# Side chains at the interface between a minibinder and RsfS

The starting design was an 89-residue helical minibinder that lay with its first and third helices against the bacterial ribosomal silencing factor RsfS.

Target sequence: MNIDKLAQAIEVLTDMKARDGKIIEVGPYCSYADYFVVVSATSTVHAQAMSSALRSLANGSANPEGYNTGQWILNDLGDIVVHIFLQETRSYYQFDKLWSHAPTVAIDFTPGQHQDIHKQVLSM

Starting binder sequence: PSEELKEIAKEYDEIFDIMLEIIPKNIKDKEYDKKILKILKELLEKIKKALEEADEEDREPYEHMKLMVMYFIYVQKKKLEKMDEEENN

The predicted pose of the binder on its target:
Amino acid sequence: MNIDKLAQAIEVLTDMKARDGKIIEVGPYCSYADYFVVVSATSTVHAQAMSSALRSLANGSANPEGYNTGQWILNDLGDIVVHIFLQETRSYYQFDKLWSHAPTVAIDFTPGQHQDIHKQVLSM
Amino acid sequence: PSEELKEIAKEYDEIFDIMLEIIPKNIKDKEYDKKILKILKELLEKIKKALEEADEEDREPYEHMKLMVMYFIYVQKKKLEKMDEEENN
Repeated sequence: MNIDKLAQAIEVLTDMKARDGKIIEVGPYCSYADYFVVVSATSTVHAQAMSSALRSLANGSANPEGYNTGQWILNDLGDIVVHIFLQETRSYYQFDKLWSHAPTVAIDFTPGQHQDIHKQVLSM
Repeated sequence: PSEELKEIAKEYDEIFDIMLEIIPKNIKDKEYDKKILKILKELLEKIKKALEEADEEDREPYEHMKLMVMYFIYVQKKKLEKMDEEENN
């Protein structure tokens, strides 16, 4: 588990003005990741821009799954997977329902507010 | 919606319900996971073929089902890859 990478990813998403974000502790139910970060984008271009901003954390150059459509982009950062959904169609997928059994914490994307992700994750 | 969309949507709903059940259990059953992966790949091909001739009004439902099935395929592949890694240790 890499809590510092989780905090870095959320900082990028905050700077990129992501919306309606959640951290989902999937580790007990998932063999390939410890956390999902789920956010909404206001447009397909906004989703692609957020995905591009996360690439330095993935250490890869290949386009993430779904990048070309901008409707749902899966960004595999290793122990952390970031799901970026187009806001207006996010509910069609029922993604939160698939993982409703896992502990979840909302992300506060308010600009200028201090956010202690390490403390929030430890309290999950 | 067309009769073909209704039939594919029924298959999709059935596999979605299966995934809702098995994901929280995180059961490591390689043969079962391979069967689920095969079903998902077959459904994906049906959706792709249907999209080639779909009426405009049916395209959005097909596209949303396609993206979700692709996600389920990703999930099954990651589970199977992880099991293979654990067998080699």

On binder helix 1, Phe16, Leu20, Ile23 and Pro24 followed the target from Gln94 to His101, while Asn26 in the adjoining loop met target Tyr29. Helix 3 placed His64 near target Tyr93, Tyr71 on a largely aromatic patch, and Tyr74 and Lys78 beside target Tyr32.

All structures and effects described here came from a predictive model and its scoring of the interface, and none was confirmed by experiment. Each mutant was built from the best design so far and compared with it.

## Helix 3 and the target's Tyr32 loop

The first substitution, Y74P, replaced a binder tyrosine that rested on target Tyr32 and Leu74. By the model, the mutant was far less likely to bind, and no reliable bound arrangement emerged. Proline removes both the aromatic ring and a backbone hydrogen-bond donor, so lost packing and a distorted helix were both plausible causes.

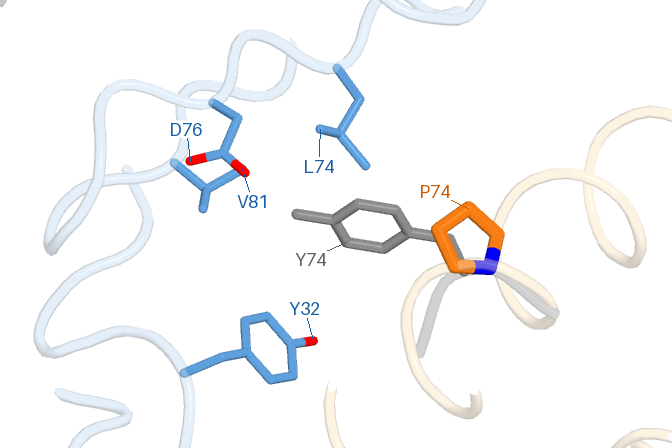
Y74P laid onto the earlier design's pose near target Tyr32, Leu74, Asp76 and Val81, with the old side chain gray, the new one orange and target residues blue. These views use one predicted model apiece and draw its polar contacts as dashes; a bond that most other predictions lack is treated as absent in the text.

The next mutant combined P24K and V75L. Binder Pro24 lay against target His101, and binder Val75 only grazed target Tyr32. The pair was inferior by the score. Lys24 kept the histidine contact, Leu75 settled on the tyrosine, and the binder gained contacts from Ile23 to target Leu98 and from Asn26 to the backbone of target Pro28. These additions did not explain the decline.

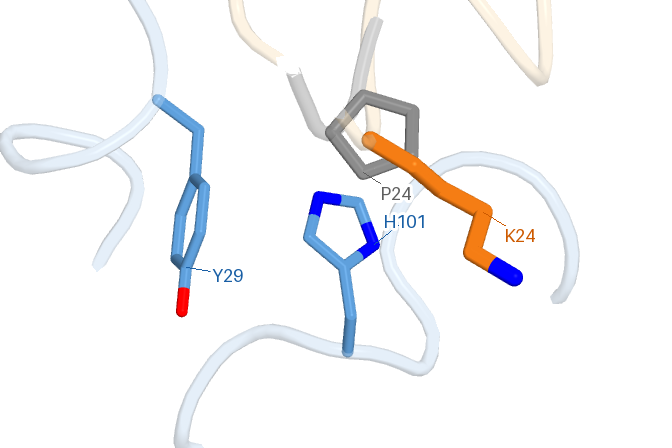
P24K beside target Tyr29 and His101.

E60N and Y74R changed binder Glu60, which brushed target Thr89, along with the ring covering target Tyr32 and Leu74. Together they were expected to hurt severely. The model could not place the binder with confidence. A flexible, charged arginine may have been a poor cover for that greasy surface, although its effect was not separated from that of Asn60.

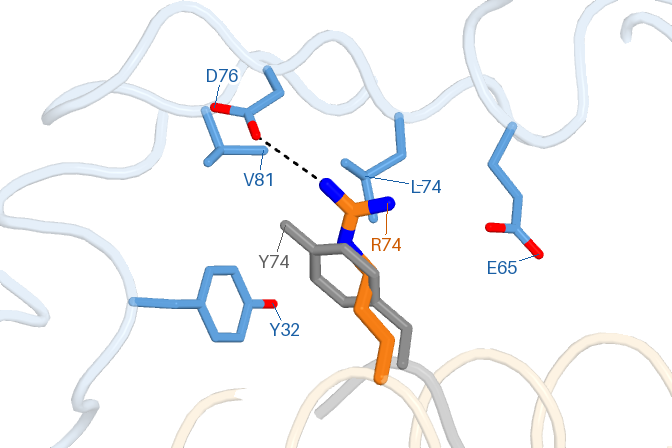
Y74R among target Tyr32, Glu65, Leu74, Asp76 and Val81.

L20F altered a helix 1 leucine that touched target Lys97 and Leu98, while Y74H put a smaller ring at binder position 74. This mutant was far inferior by the score and yielded no dependable complex. Histidine offers less nonpolar surface than tyrosine, and phenylalanine needs more room than leucine, so either could have been responsible.

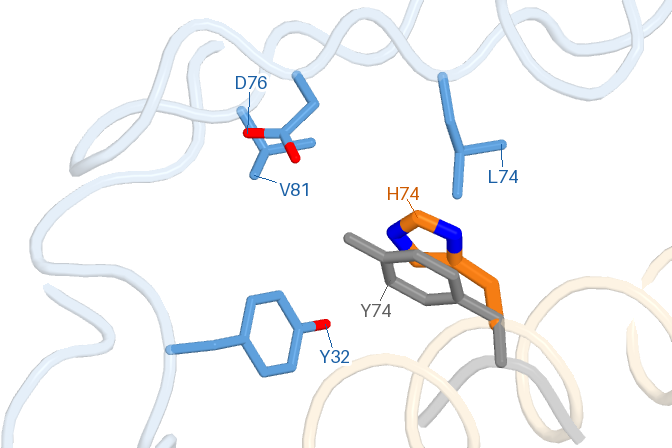
Y74H with target Tyr32, Leu74, Asp76 and Val81.

## The aromatic core and its rim

I23V shortened the binder side chain lying on target Trp99, and H64Y enlarged the one touching target Thr89, Tyr92 and Tyr93. The model rated this mutant less likely to bind. Val23 kept its partner and binder Asn26 reached target Cys30, but Tyr64 lost target Thr89 and binder Phe16 left target Leu98. The pair may have shifted the way both helices sat.

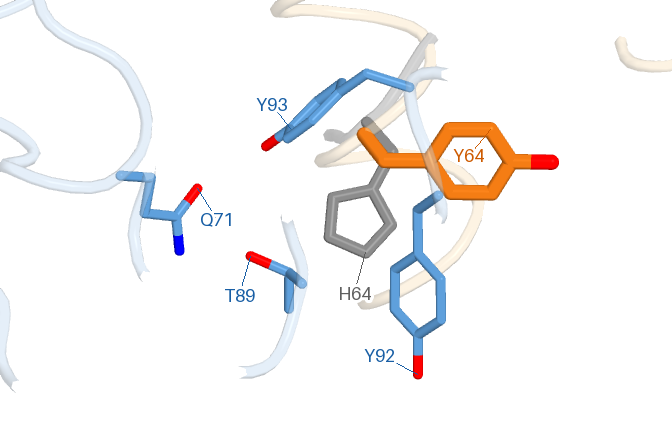
H64Y near target Gln71, Thr89, Tyr92 and Tyr93.

N26P, made alone, replaced the binder loop residue that leaned on target Tyr29. It was expected to hurt greatly, and the binder's position became uncertain. Proline restricts backbone angles, and it may have denied the loop a shape needed to approach the target.

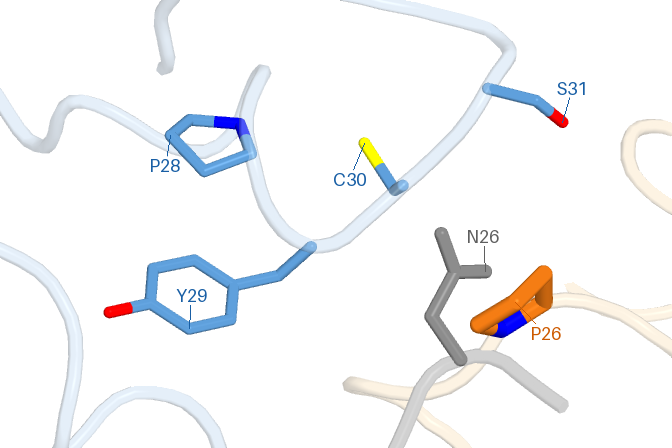
N26P beside target Pro28, Tyr29, Cys30 and Ser31.

Y71F and F72Y moved a hydroxyl between neighboring binder rings. Tyr71 had contacted target Trp72, Leu74, His83 and Phe95 and formed a hydrogen bond to target Trp99, while binder Phe72 touched target Leu98. The score judged the swap inferior. Both rings kept their packing partners, but the hydrogen bond vanished, and target Tyr32 lost binder Tyr74 while gaining binder Val75. The missing bond, the shifted packing or a new polar group beside a leucine could each have contributed.

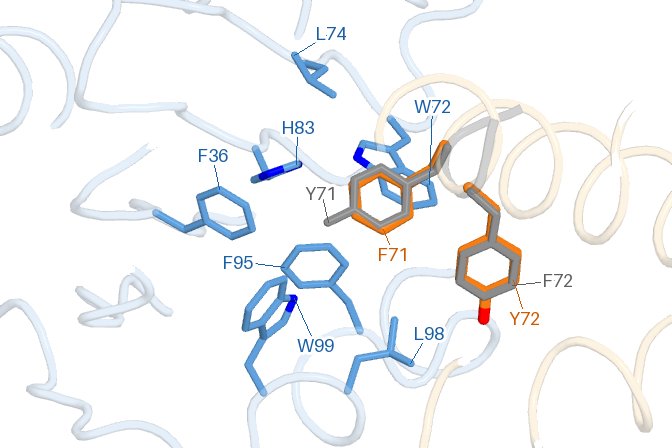
Y71F and F72Y with target Trp72, Leu74, His83, Phe95, Leu98 and Trp99.

Another mutant carried P24F, at the contact with target His101, and H64T, at the contact with target Thr89, Tyr92 and Tyr93. Binding was much less likely, by the model, which found no trustworthy arrangement. Threonine is short and a relatively poor helix former, and phenylalanine may have crowded the rim, but neither was tested alone.

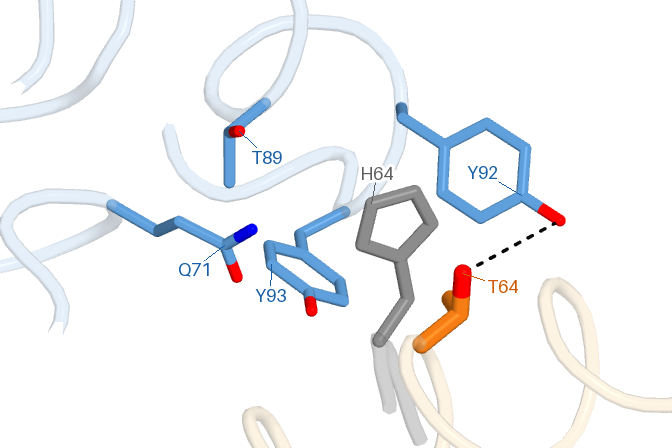
H64T near target Gln71, Thr89, Tyr92 and Tyr93.

N26H and Y74H introduced histidines where the binder had touched target Tyr29 and target Tyr32 and Leu74, respectively. The result was far inferior by the score, with no well-defined complex. Both mutants containing His74 had now fared badly, which cast suspicion on that small polar ring without isolating it.

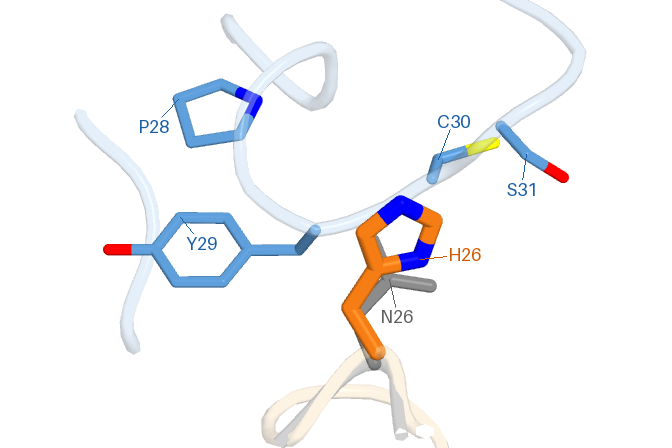
N26H beside target Pro28, Tyr29, Cys30 and Ser31.

N26K again changed the neighbor of target Tyr29, this time with M68P, which removed a binder methionine spanning target Trp72, Tyr93 and Leu98. The combination was expected to hurt. Lys26 touched target Tyr29 and Cys30 and hydrogen-bonded to the backbone of target Gly27, but Pro68 retained only target Tyr93. Binder Phe16 and Leu20 also lost contacts. A proline within helix 3 probably cost more than the loop gained, and the starting design remained the best design so far.

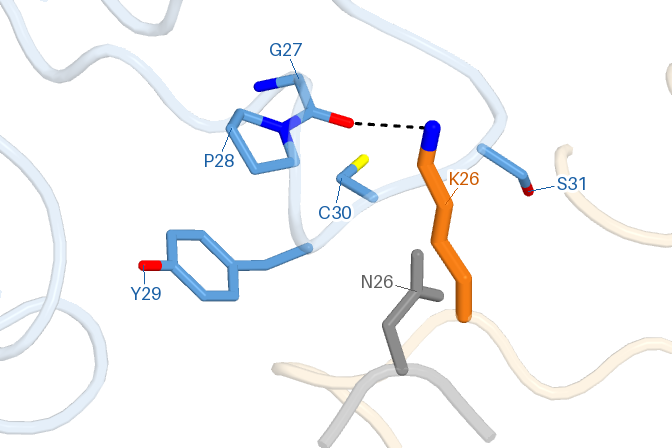
N26K along the target segment from Gly27 to Ser31.

## The tip of helix 1 and the polar contacts

P24K was then made alone, replacing the binder proline against target His101. By the model, this mutant was more likely to bind, and it became the best design so far. Lys24 kept that contact and added a hydrogen bond to target Ser100. Binder Ile23 gained target Leu98, while binder Lys82 left target Ser31. A long polar side chain seemed to suit this rim, and removing proline may also have relaxed the helix end. The comparison implicated V75L in the earlier decline of the P24K and V75L pair.

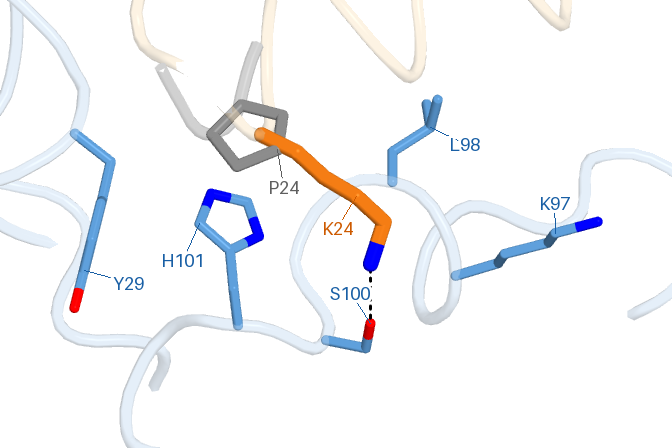
P24K with target Tyr29, Lys97, Leu98, Ser100 and His101.

With Lys24 carried forward, Y71M replaced the binder ring on the aromatic patch, and K78E reversed the charge of a lysine that touched target Tyr32 and formed a salt bridge with target Asp76. The mutant was far inferior by the score and could not be positioned reliably. Glutamate was probably repelled by the aspartate, and flexible methionine may have anchored the core poorly.

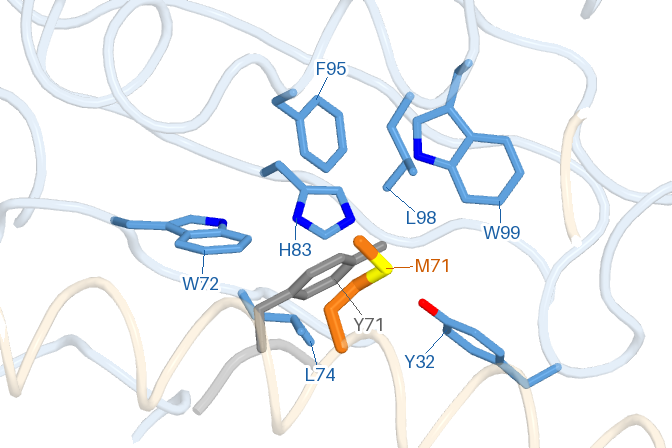
Y71M among target Tyr32, Trp72, Leu74, His83, Phe95, Leu98 and Trp99.

K78E was next paired with F16Y, which added a hydroxyl to the binder ring facing target Gln94 and Leu98. These substitutions were expected to hurt. Tyr16 hydrogen-bonded to the backbone of target Gln94 and touched target Lys97 and Leu98. Glu78 stayed against target Tyr32 but had no salt bridge, and binder Tyr71 lost its bond to target Trp99. The decline of both Glu78 mutants suggested a preference for positive charge near target Asp76.

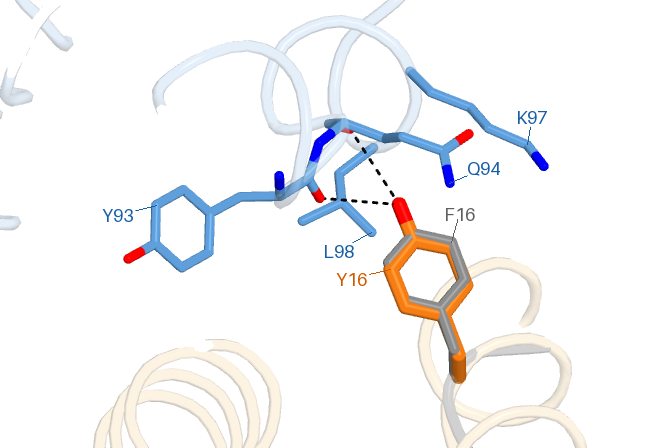
F16Y beside target Tyr93, Gln94, Lys97 and Leu98.

## The middle of helix 3 and the target's strands

F72L and V75A trimmed two binder side chains, the first resting on target Leu98 and the second just reaching target Tyr32. The score was essentially unchanged, and neither substitution was kept. Leu72 made only a glancing contact, whereas the smaller Ala75 sat against the tyrosine, which binder Tyr74 had left. The hydrogen bond from binder Tyr71 to target Trp99 also disappeared, suggesting that it was dispensable.

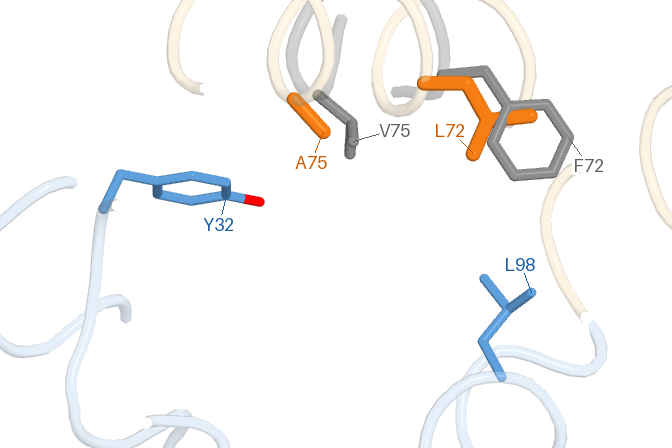
V75A and F72L with target Tyr32 and Leu98.

L67I and Y71I placed isoleucines one helical turn apart. In the best design so far, binder Leu67 touched target Gln71, Trp72 and Tyr93, while binder Tyr71 still occupied the aromatic patch and bonded to target Trp99. The mutant was superior by the score, and both substitutions were carried forward.

Ile67 met target Gln71, Trp72 and Ser91, and Ile71 met target Trp72, Phe85 and Phe95. Binder Met70 gained target Trp72 and binder Lys79 gained target Tyr32, while binder Met68 withdrew from target Trp72 and Leu98. The compact, branched side chains apparently let the helix settle differently against the target's rings, though the credit could not be divided between them.

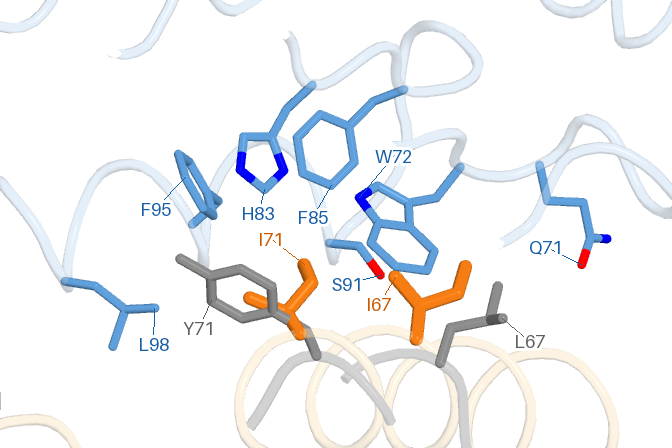
Y71I and L67I among target Gln71, Trp72, His83, Phe85, Ser91, Phe95 and Leu98.

Y74W and V75M enlarged adjacent binder residues. Tyr74 now lay on target Tyr32 and Leu74 and hydrogen-bonded to target Asp76, while Val75 still scarcely met target Tyr32. The pair was expected to help and was retained. Trp74 spread across target Tyr32, Glu65, Leu74, Asp76 and Val81, without the hydrogen bond, and Met75 rested on target Tyr32. Binder Asn26 gained a hydrogen bond to the backbone of target Pro28. The broad indole ring plausibly covered the strands more fully, although methionine may have shared in the gain.

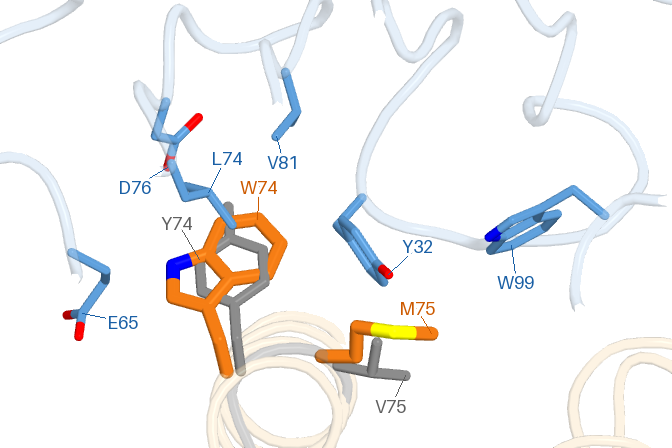
Y74W and V75M with target Tyr32, Glu65, Leu74, Asp76, Val81 and Trp99.

## The interface as a whole

The best design overall carried P24K, L67I, Y71I, Y74W and V75M. By the model, it was far more likely to bind than the starting design, and its interface was predicted with confidence.

Final binder sequence: PSEELKEIAKEYDEIFDIMLEIIKKNIKDKEYDKKILKILKELLEKIKKALEEADEEDREPYEHMKIMVMIFIWMQKKKLEKMDEEENN

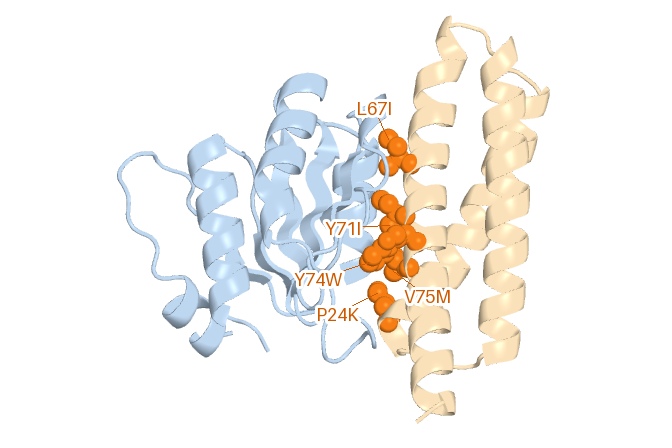
The final complex, with the target pale blue, the binder pale orange and the side chains that differ from the start as orange spheres.

In this complex, binder Glu60 formed a salt bridge with target Arg90, and binder His64 hydrogen-bonded to target Ser91. Binder Lys24 still touched target His101 but no longer bonded to target Ser100, so its value may not have depended on that bond.

The predictions favored a binder with a hydrophobic face on helix 3: branched aliphatic residues at positions 67 and 71 around target Trp72, a large aromatic at 74 over target Leu74 and Val81, and methionine beside it at 75 against target Tyr32. These preferences emerged in pairs. Complementary charges flanked that face, with binder Lys78 opposite target Asp76 and binder Glu60 opposite target Arg90. On helix 1, the favored design kept nonpolar residues at 16, 20 and 23 around target Leu98 and placed lysine at 24.

The predictions disfavored proline at binder positions 26 and 74, and leucine at 75 in the one setting tested. Less certainly, because other substitutions accompanied them, they disfavored proline at 68, histidine or arginine at 74, glutamate at 78, and tyrosine or threonine in place of His64.